# Side-chain choices in a minibinder against Pseudomonas CheA

Target, from the Pseudomonas signal transduction histidine kinase CheA: MFNGKTRPLALADFLIEAQVLLTTAEECLSHLKLIHDDEDAINCMLGTLSKLERRAKALAITPVAGFCRALRALLKQANSLGTLRDKTVATLRDCFSLLAWQVELIDLKTGQLVLDDTEQVMLIATFAAQIGAPSGPPMANE

Starting minibinder, 75 residues: PPRELLSPEEREELEREERFDRTLEELERAREEFIRIYEAYRGTRSRREKERYIEEHDEVKKEKWRVQMAFVRAN

In silico complex, binder last:
């Protein structure tokens, strides 16, 4: 295991990687705003969310990992259902904007996010409703 | 003990510890400004005001990024 000074370094490295990944996602969002069924942009965003989820989970940054997982699931569903519209893309953009804020606000000493999850829960519920997905996550066995 | 009484290896370790502490403190200060902006952004209902905070956020984000990179590279 790392010495007592490696956690802030690992978190700082994660923040740099996450900021790069979120920049990529913003580029994908700009394409998706123009072409709602742009499969390359959707797959790019799904890949970005998967990487970010995996990295956040490895560092026990549970709120970020959970947000990425929920977004990835919903974006997959929206793609499968063909239900991305101007409104749903705008909500998706708001989700990524909040994720960008969350990454910037991680405590480098503890890895904890000082934000409550009110906005996160609201945005996920809004996105789910807009794409016609079933409300709420599956039961705890997942 | 005083720095001049340390072995060369002990002095190097002390210098590394001091650099780590100093650069982490710089990063935490840059982060505090970012937290302030986010709290203001979150507390406003005006869409126009939120856009202004996003612009302010971009400026602080660039500085925080620079300090963050410096922290990682120094340690």
């Amino acid at each position: 295991m790392f010495n007592g000074k490696t956690r802030p370094l690992a978190l700082a490295d994660f923040l740099i990687e996450a900021q790069v990944l979120l920049t990529t996602a913003e580029e994908c969002l700009s394409h998706l705003k123009l072409i709602h069924d742009d499969e390359d942009a959707i797959n790019c965003m799904l890949g970005t969310l998967s990487k970010l989820e995996r990295r956040a989970k490895a560092l026990a940054i549970t709120p970020v990992a959970g947000f990425c997982r929920a977004l990835r699931a919903l974006l997959k569903q929206a793609n499968s259902l063909g239900t991305l519209r101007d409104k749903t893309v705008a909500t998706l953009r708001d989700c990524f904007s909040l994720l960008a804020w969350q990454v910037e606000l991680i405590d480098l000493k503890t890895g904890q996010l000082v934000l409550d999850d009110t906005e996160q829960v609201m945005l996920i519920a809004t996105f789910a409703a807009q794409i016609g997905a079933p409300s709420g996550p599956p039961m705890a066995n997942e | 003990p005083p720095r001049e009484l340390l072995s060369p290896e002990e002095r190097e370790e002390l210098e590394r510890e001091e650099r780590f502490d100093r650069t982490l403190e710089e990063l935490e200060r840059a982060r505090e400004e970012f937290i302030r902006i986010y709290e203001a952004y979150r507390g406003t209902r005006s869409r126009r005001e939120k856009e202004r905070y996003i612009e302010e956020h971009d400026e602080v984000k660039k500085e925080k990024w620079r300090v963050q990179m410096a922290f990682v590279r120094a340690n």

The site on CheA is mostly helical. One stretch presents Pro8, Leu9, Ala12, Leu15 and Ile16, and another presents Trp101, Glu104 and Leu105, followed by a loop carrying Asp107, Leu108 and Leu115. The binder lays two helices across this largely nonpolar surface and its scattered charges.

All structures and binding effects here are computed rather than measured. Each variant is compared with the parent sequence, meaning the best design up to that point.

## 1. F34Y

Phe34, on the binder's first helix, rests against the target's Trp101 and Glu104. Adding a hydroxyl is predicted to weaken binding, so the starting design remains the parent sequence. The variant has no reliable modelled pose. One possibility is that the hydroxyl finds neither room nor a hydrogen-bond partner.

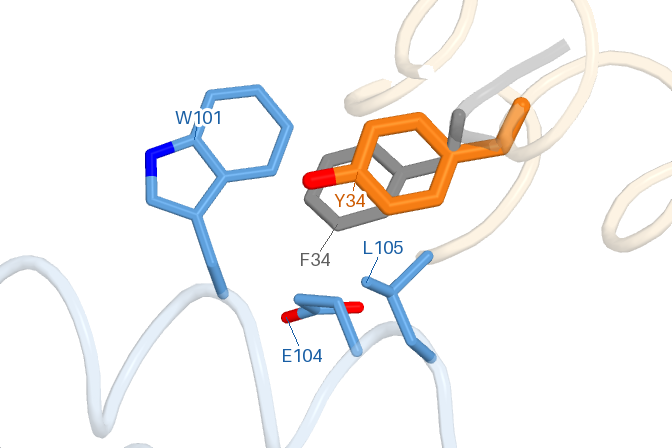
F34Y, with the old side chain in gray, the new one in orange and target residues Trp101, Glu104 and Leu105 in blue. The close-ups each come from a single predicted structure, whose polar contacts are dashed; the text counts only contacts that most of the models share.

## 2. I35M

Next along the binder, Ile35 touches the target's Leu105. With methionine here, computed binding goes up, and I35M joins the parent sequence. Met35 keeps that contact and also reaches target Leu115, probably because its unbranched chain extends farther. New salt bridges elsewhere, from binder Glu25 and Arg42 to target Lys109 and Glu119 respectively, may contribute.

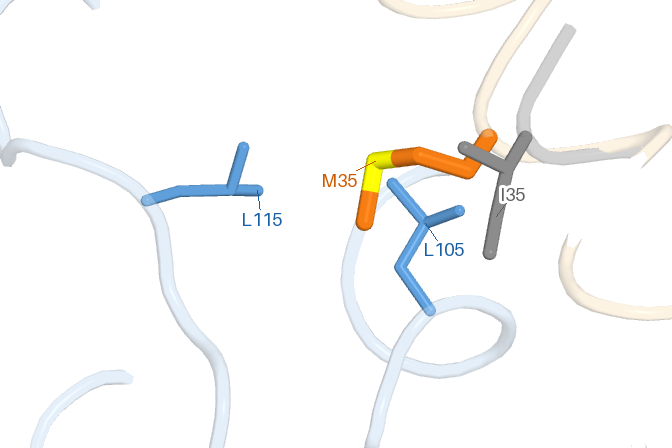
I35M beside target Leu105 and Leu115.

## 3. R31H

Arg31 in the binder's first helix hydrogen-bonds to the backbone of target Leu105 and lies against that residue and Asp107. Histidine is predicted to be damaging, and arginine stays. His31 touches target Leu105 and Leu108 but makes no backbone hydrogen bond, which suggests that this position needs a donor with arginine's reach.

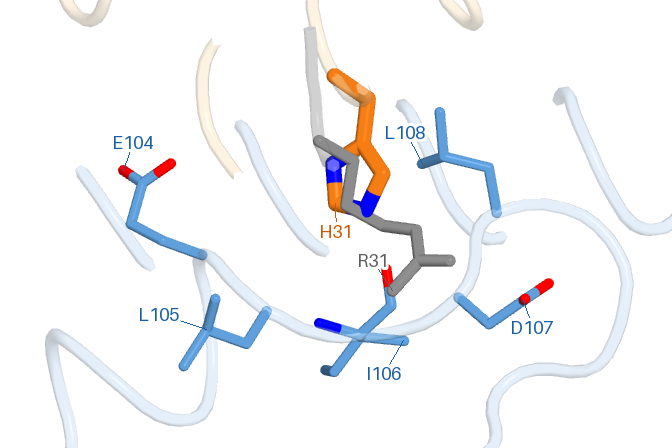
R31H with the target segment from Glu104 to Leu108.

## 4. H57M

His57 meets the target's Trp101 from the binder's second helix. Replacing it with methionine is predicted to strengthen binding greatly, and the mutation is carried forward.

Met57 has the same partner, so the contact alone does not explain the size of the gain. A flexible, nonpolar chain plausibly fits the indole ring better and costs less to bury than a polar imidazole. Elsewhere, binder Phe20, Leu24 and Gln68 pick up contacts with target Lys5, Leu108 and Ile16 respectively.

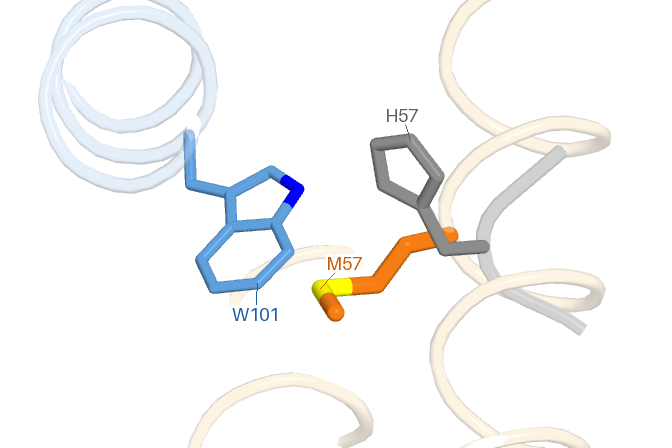
H57M next to target Trp101.

## 5. E55R

This mutation reverses the charge of binder Glu55, a second-helix residue with no lasting target contact. Computed binding is essentially unchanged, and the parent sequence stands. Arg55 does not engage CheA either, which probably explains why its charge matters so little.

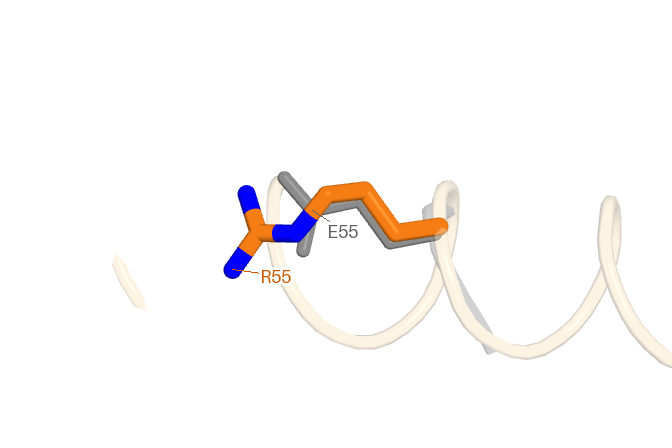
E55R, with no target residue near enough to draw.

## 6. E32Q

Glu32, on the binder's first helix, also lacks a regular partner on the target. Its neutral counterpart, glutamine, is predicted to be tolerated, but brings no gain and is not kept. Gln32 likewise stays clear of CheA, so the interface appears to have little use for this charge.

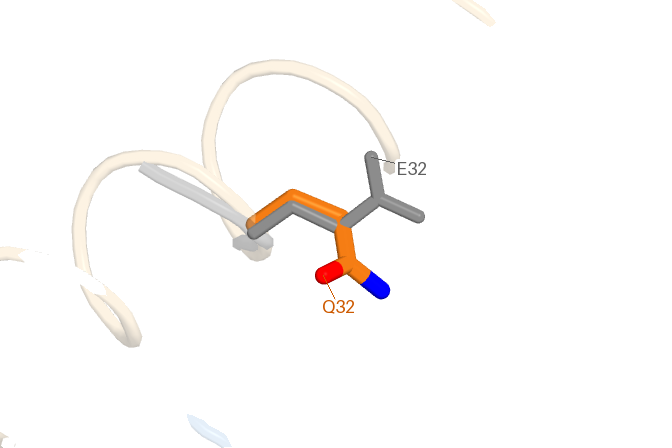
E32Q, with no target residue within drawing range.

## 7. K64D

Lys64 on the binder's second helix forms a salt bridge with target Glu104. When aspartate takes its place, computed binding goes down, so lysine is retained. Asp64 still touches the glutamate, now with like charges close together. Loss of the salt bridge is the likely cost, and new hydrogen bonds from binder Arg31 to the target backbone apparently do not make up for it.

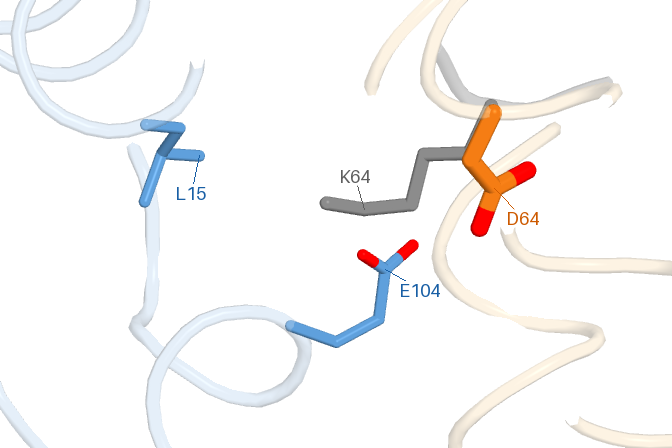
K64D with target Leu15 and Glu104.

## 8. L24V

Leu24 of the binder's first helix sits among target Pro8, Leu108 and Lys109. Shortening it to valine leaves computed binding about level, and the parent sequence keeps leucine. Val24 loses Leu108 but holds the other partners, while binder Arg31 gains a salt bridge to target Asp107. The lost packing may be minor, or the changes may offset each other.

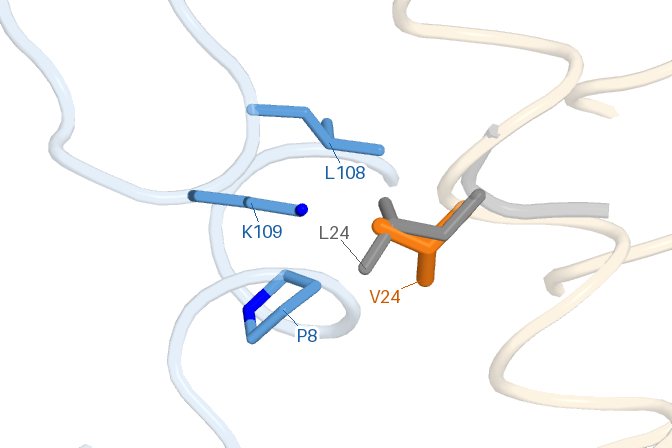
L24V among target Pro8, Leu108 and Lys109.

## 9. K61Q

Binder Lys61, in the second helix, leans on target Glu104. Glutamine is predicted to be tolerated without any advantage and is not adopted. Gln61 keeps the contact and adds a hydrogen bond to Glu104. The lysine makes no salt bridge there, which may be why a neutral polar side chain serves equally well.

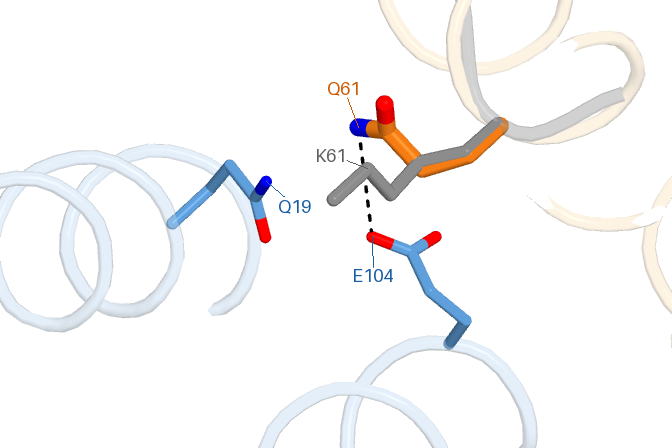
K61Q near target Gln19 and Glu104.

## 10. Y41M

Tyr41, late in the binder's first helix, is among the residues surrounding target Trp101. Methionine makes little difference to predicted binding, so tyrosine stays. Met41 still touches the tryptophan, suggesting that this contact does not require an aromatic ring.

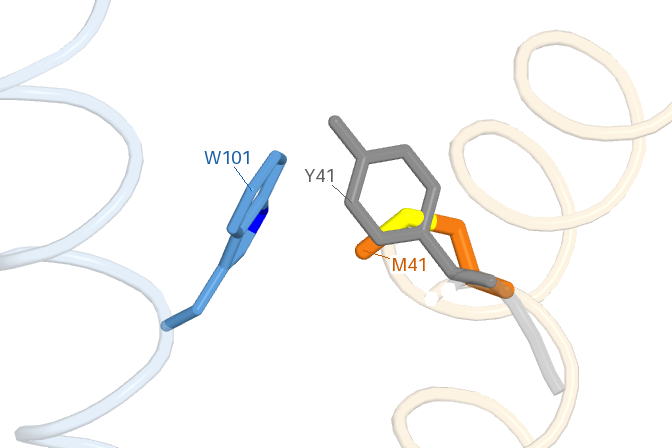
Y41M alongside target Trp101.

## 11. F71Y

Near the end of the binder's second helix, Phe71 covers target Pro8, Leu9 and Ala12. Tyrosine is predicted to be advantageous and enters the parent sequence.

Yet Tyr71 only grazes Leu9, so its own contacts do not explain the result. On the binder's first helix, Glu17 now meets target Phe2, Phe20 reaches target Ala12, and Asp21 forms a salt bridge with target Lys5, while binder Leu24 and Val72 lose some packing. The more polar ring may favor a slightly different seating of this end of the binder.

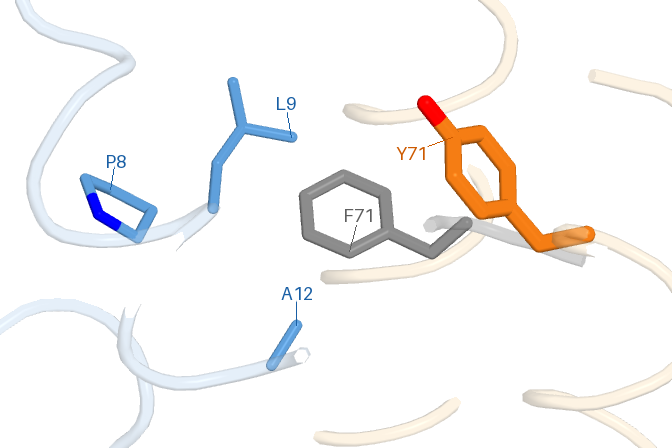
F71Y with target Pro8, Leu9 and Ala12.

## 12. M69F

Met69 on the binder's second helix lies against target Ile16. Computed binding goes down with phenylalanine, and the mutation is dropped. Phe69 makes only glancing contact with Ile16, and binder Glu17 and Phe20 lose contacts near the target's N-terminus. The rigid ring probably cannot settle against the branched isoleucine as methionine does.

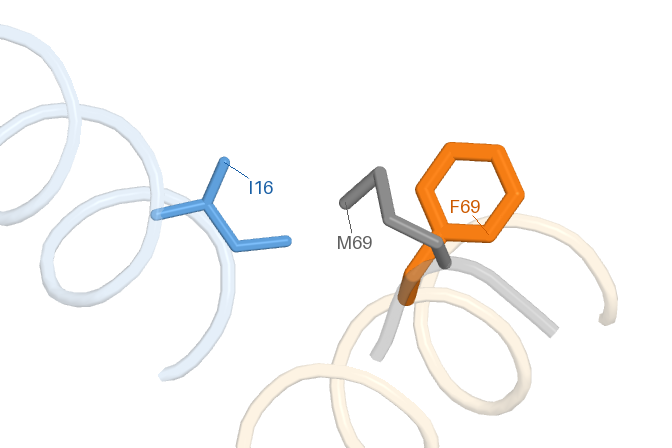
M69F beside target Ile16.

## 13. Y41F

This variant removes only the hydroxyl from binder Tyr41, which borders target Trp101. The change is predicted to be tolerated, with no benefit, and the parent sequence is unaltered. Phe41 maintains the contact. Since tyrosine, methionine and phenylalanine perform alike, a sizeable nonpolar surface seems to be enough here.

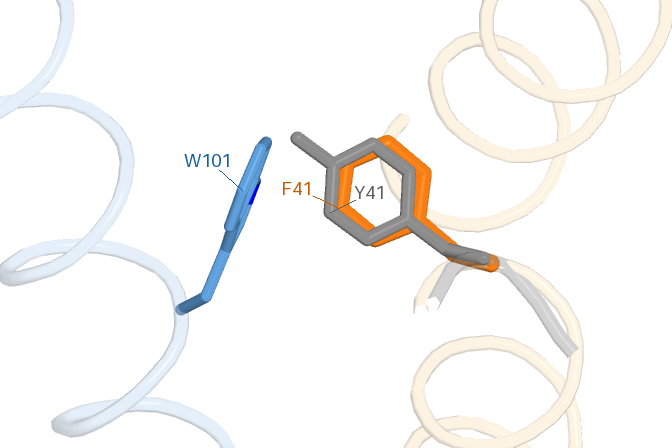
Y41F next to target Trp101.

## 14. E17S

Glu17, early in the binder's first helix, touches Phe2 in the target's N-terminal loop. Trimming it to serine hardly moves computed binding, and glutamate is retained. Ser17 has no persistent target contact, so this peripheral interaction is probably worth little.

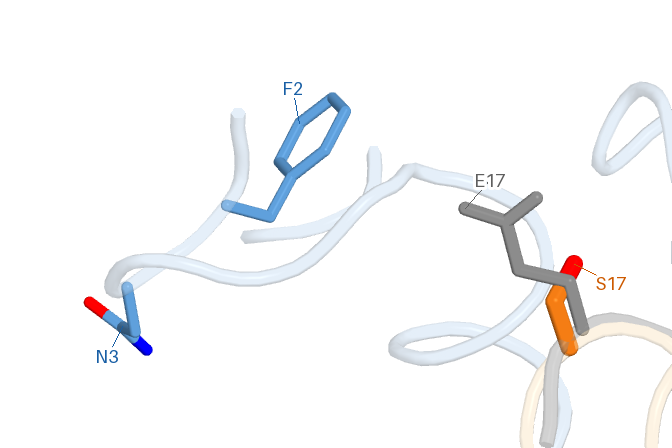
E17S near target Phe2 and Asn3.

## 15. E13W

One helical turn earlier, binder Glu13 also contacts target Phe2. Predicted binding holds steady with the much larger tryptophan, which is not carried forward. Trp13 rests on Phe2, and binder Glu17 gains a contact with target Lys5. The target's terminus may be too mobile or exposed to reward aromatic packing.

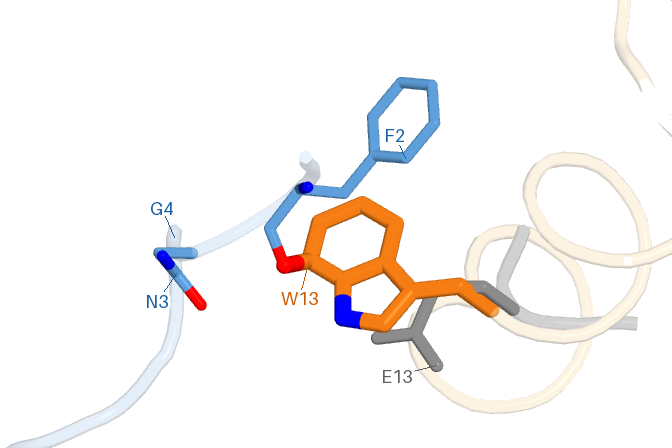
E13W with target Phe2, Asn3 and Gly4.

## 16. K64N

In the current parent sequence, binder Lys64 holds target Glu104 through both a salt bridge and a hydrogen bond to its backbone. Asparagine is predicted to be severely damaging, and lysine stays. Asn64 has no stable target contact, and the salt bridges from binder Asp21 to target Lys5 and from binder Arg42 to target Glu119 also disappear.

Both a neutral and an acidic replacement lower computed binding, so the likely common cause is loss of the long, positive side chain. The two variants have different parent sequences, which makes their penalties hard to compare.

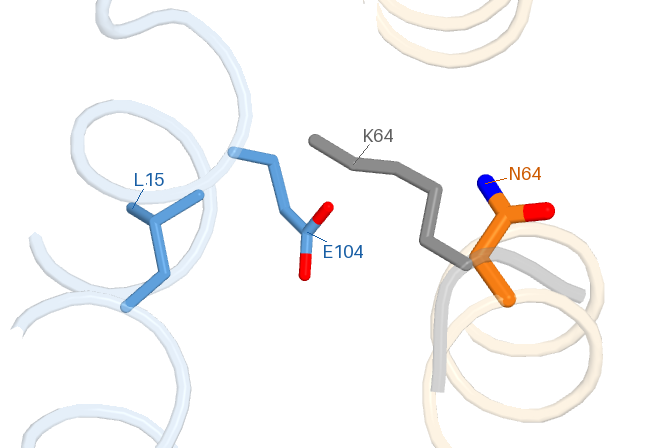
K64N with target Leu15 and Glu104.

## 17. Y38M

Tyr38 on the binder's first helix spans target Trp101, Leu105 and Leu115. With methionine, computed binding goes down sharply, and the mutation is discarded. The resulting complex is too uncertain to read contacts from. A reasonable guess is that a slender chain cannot cover the patch that the broad ring fills.

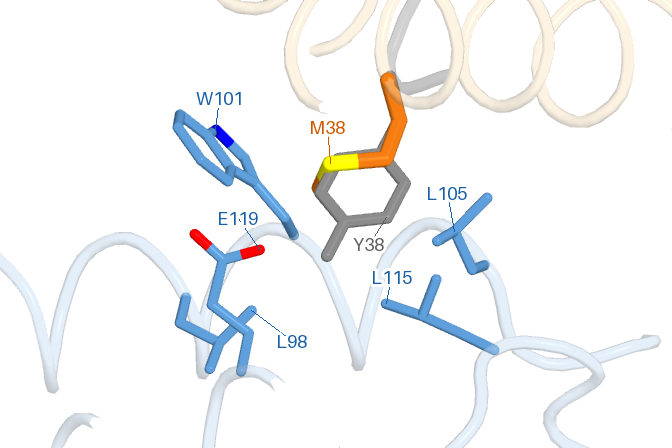
Y38M amid target Leu98, Trp101, Leu105, Leu115 and Glu119.

## What this target wants from a binder

The best design combines I35M, H57M and F71Y. It is predicted to bind far more strongly than the starting design, and its interface is modelled with confidence.

Final sequence: PPRELLSPEEREELEREERFDRTLEELERAREEFMRIYEAYRGTRSRREKERYIEEMDEVKKEKWRVQMAYVRAN

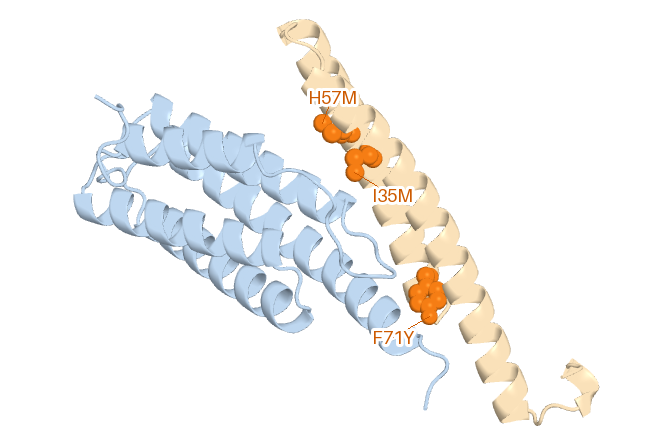
The final complex, with the target in pale blue, the binder in pale orange and the side chains changed by I35M, H57M and F71Y as orange spheres.

The predictions favor close nonpolar packing around the target's Trp101, Leu105 and Leu115. On the binder, that means the rings of Phe34 and Tyr38 together with flexible methionines at 35 and 57. They also favor long, positive side chains beside this patch, with binder Lys64 pairing with target Glu104 and binder Arg31 reaching the backbone of target Leu105. Toward the target's N-terminal helix, methionine is preferred to phenylalanine at binder position 69, and tyrosine to phenylalanine at 71, the latter perhaps indirectly.

Binder positions 13, 17, 24, 32, 41, 55 and 61 accept the substitutions tried with little computed effect. The changes that the predictions argue against are adding a hydroxyl at 34, trading the ring at 38 for methionine, placing a rigid ring at 69, and replacing the basic residues at 31 and 64 with shorter neutral or acidic ones.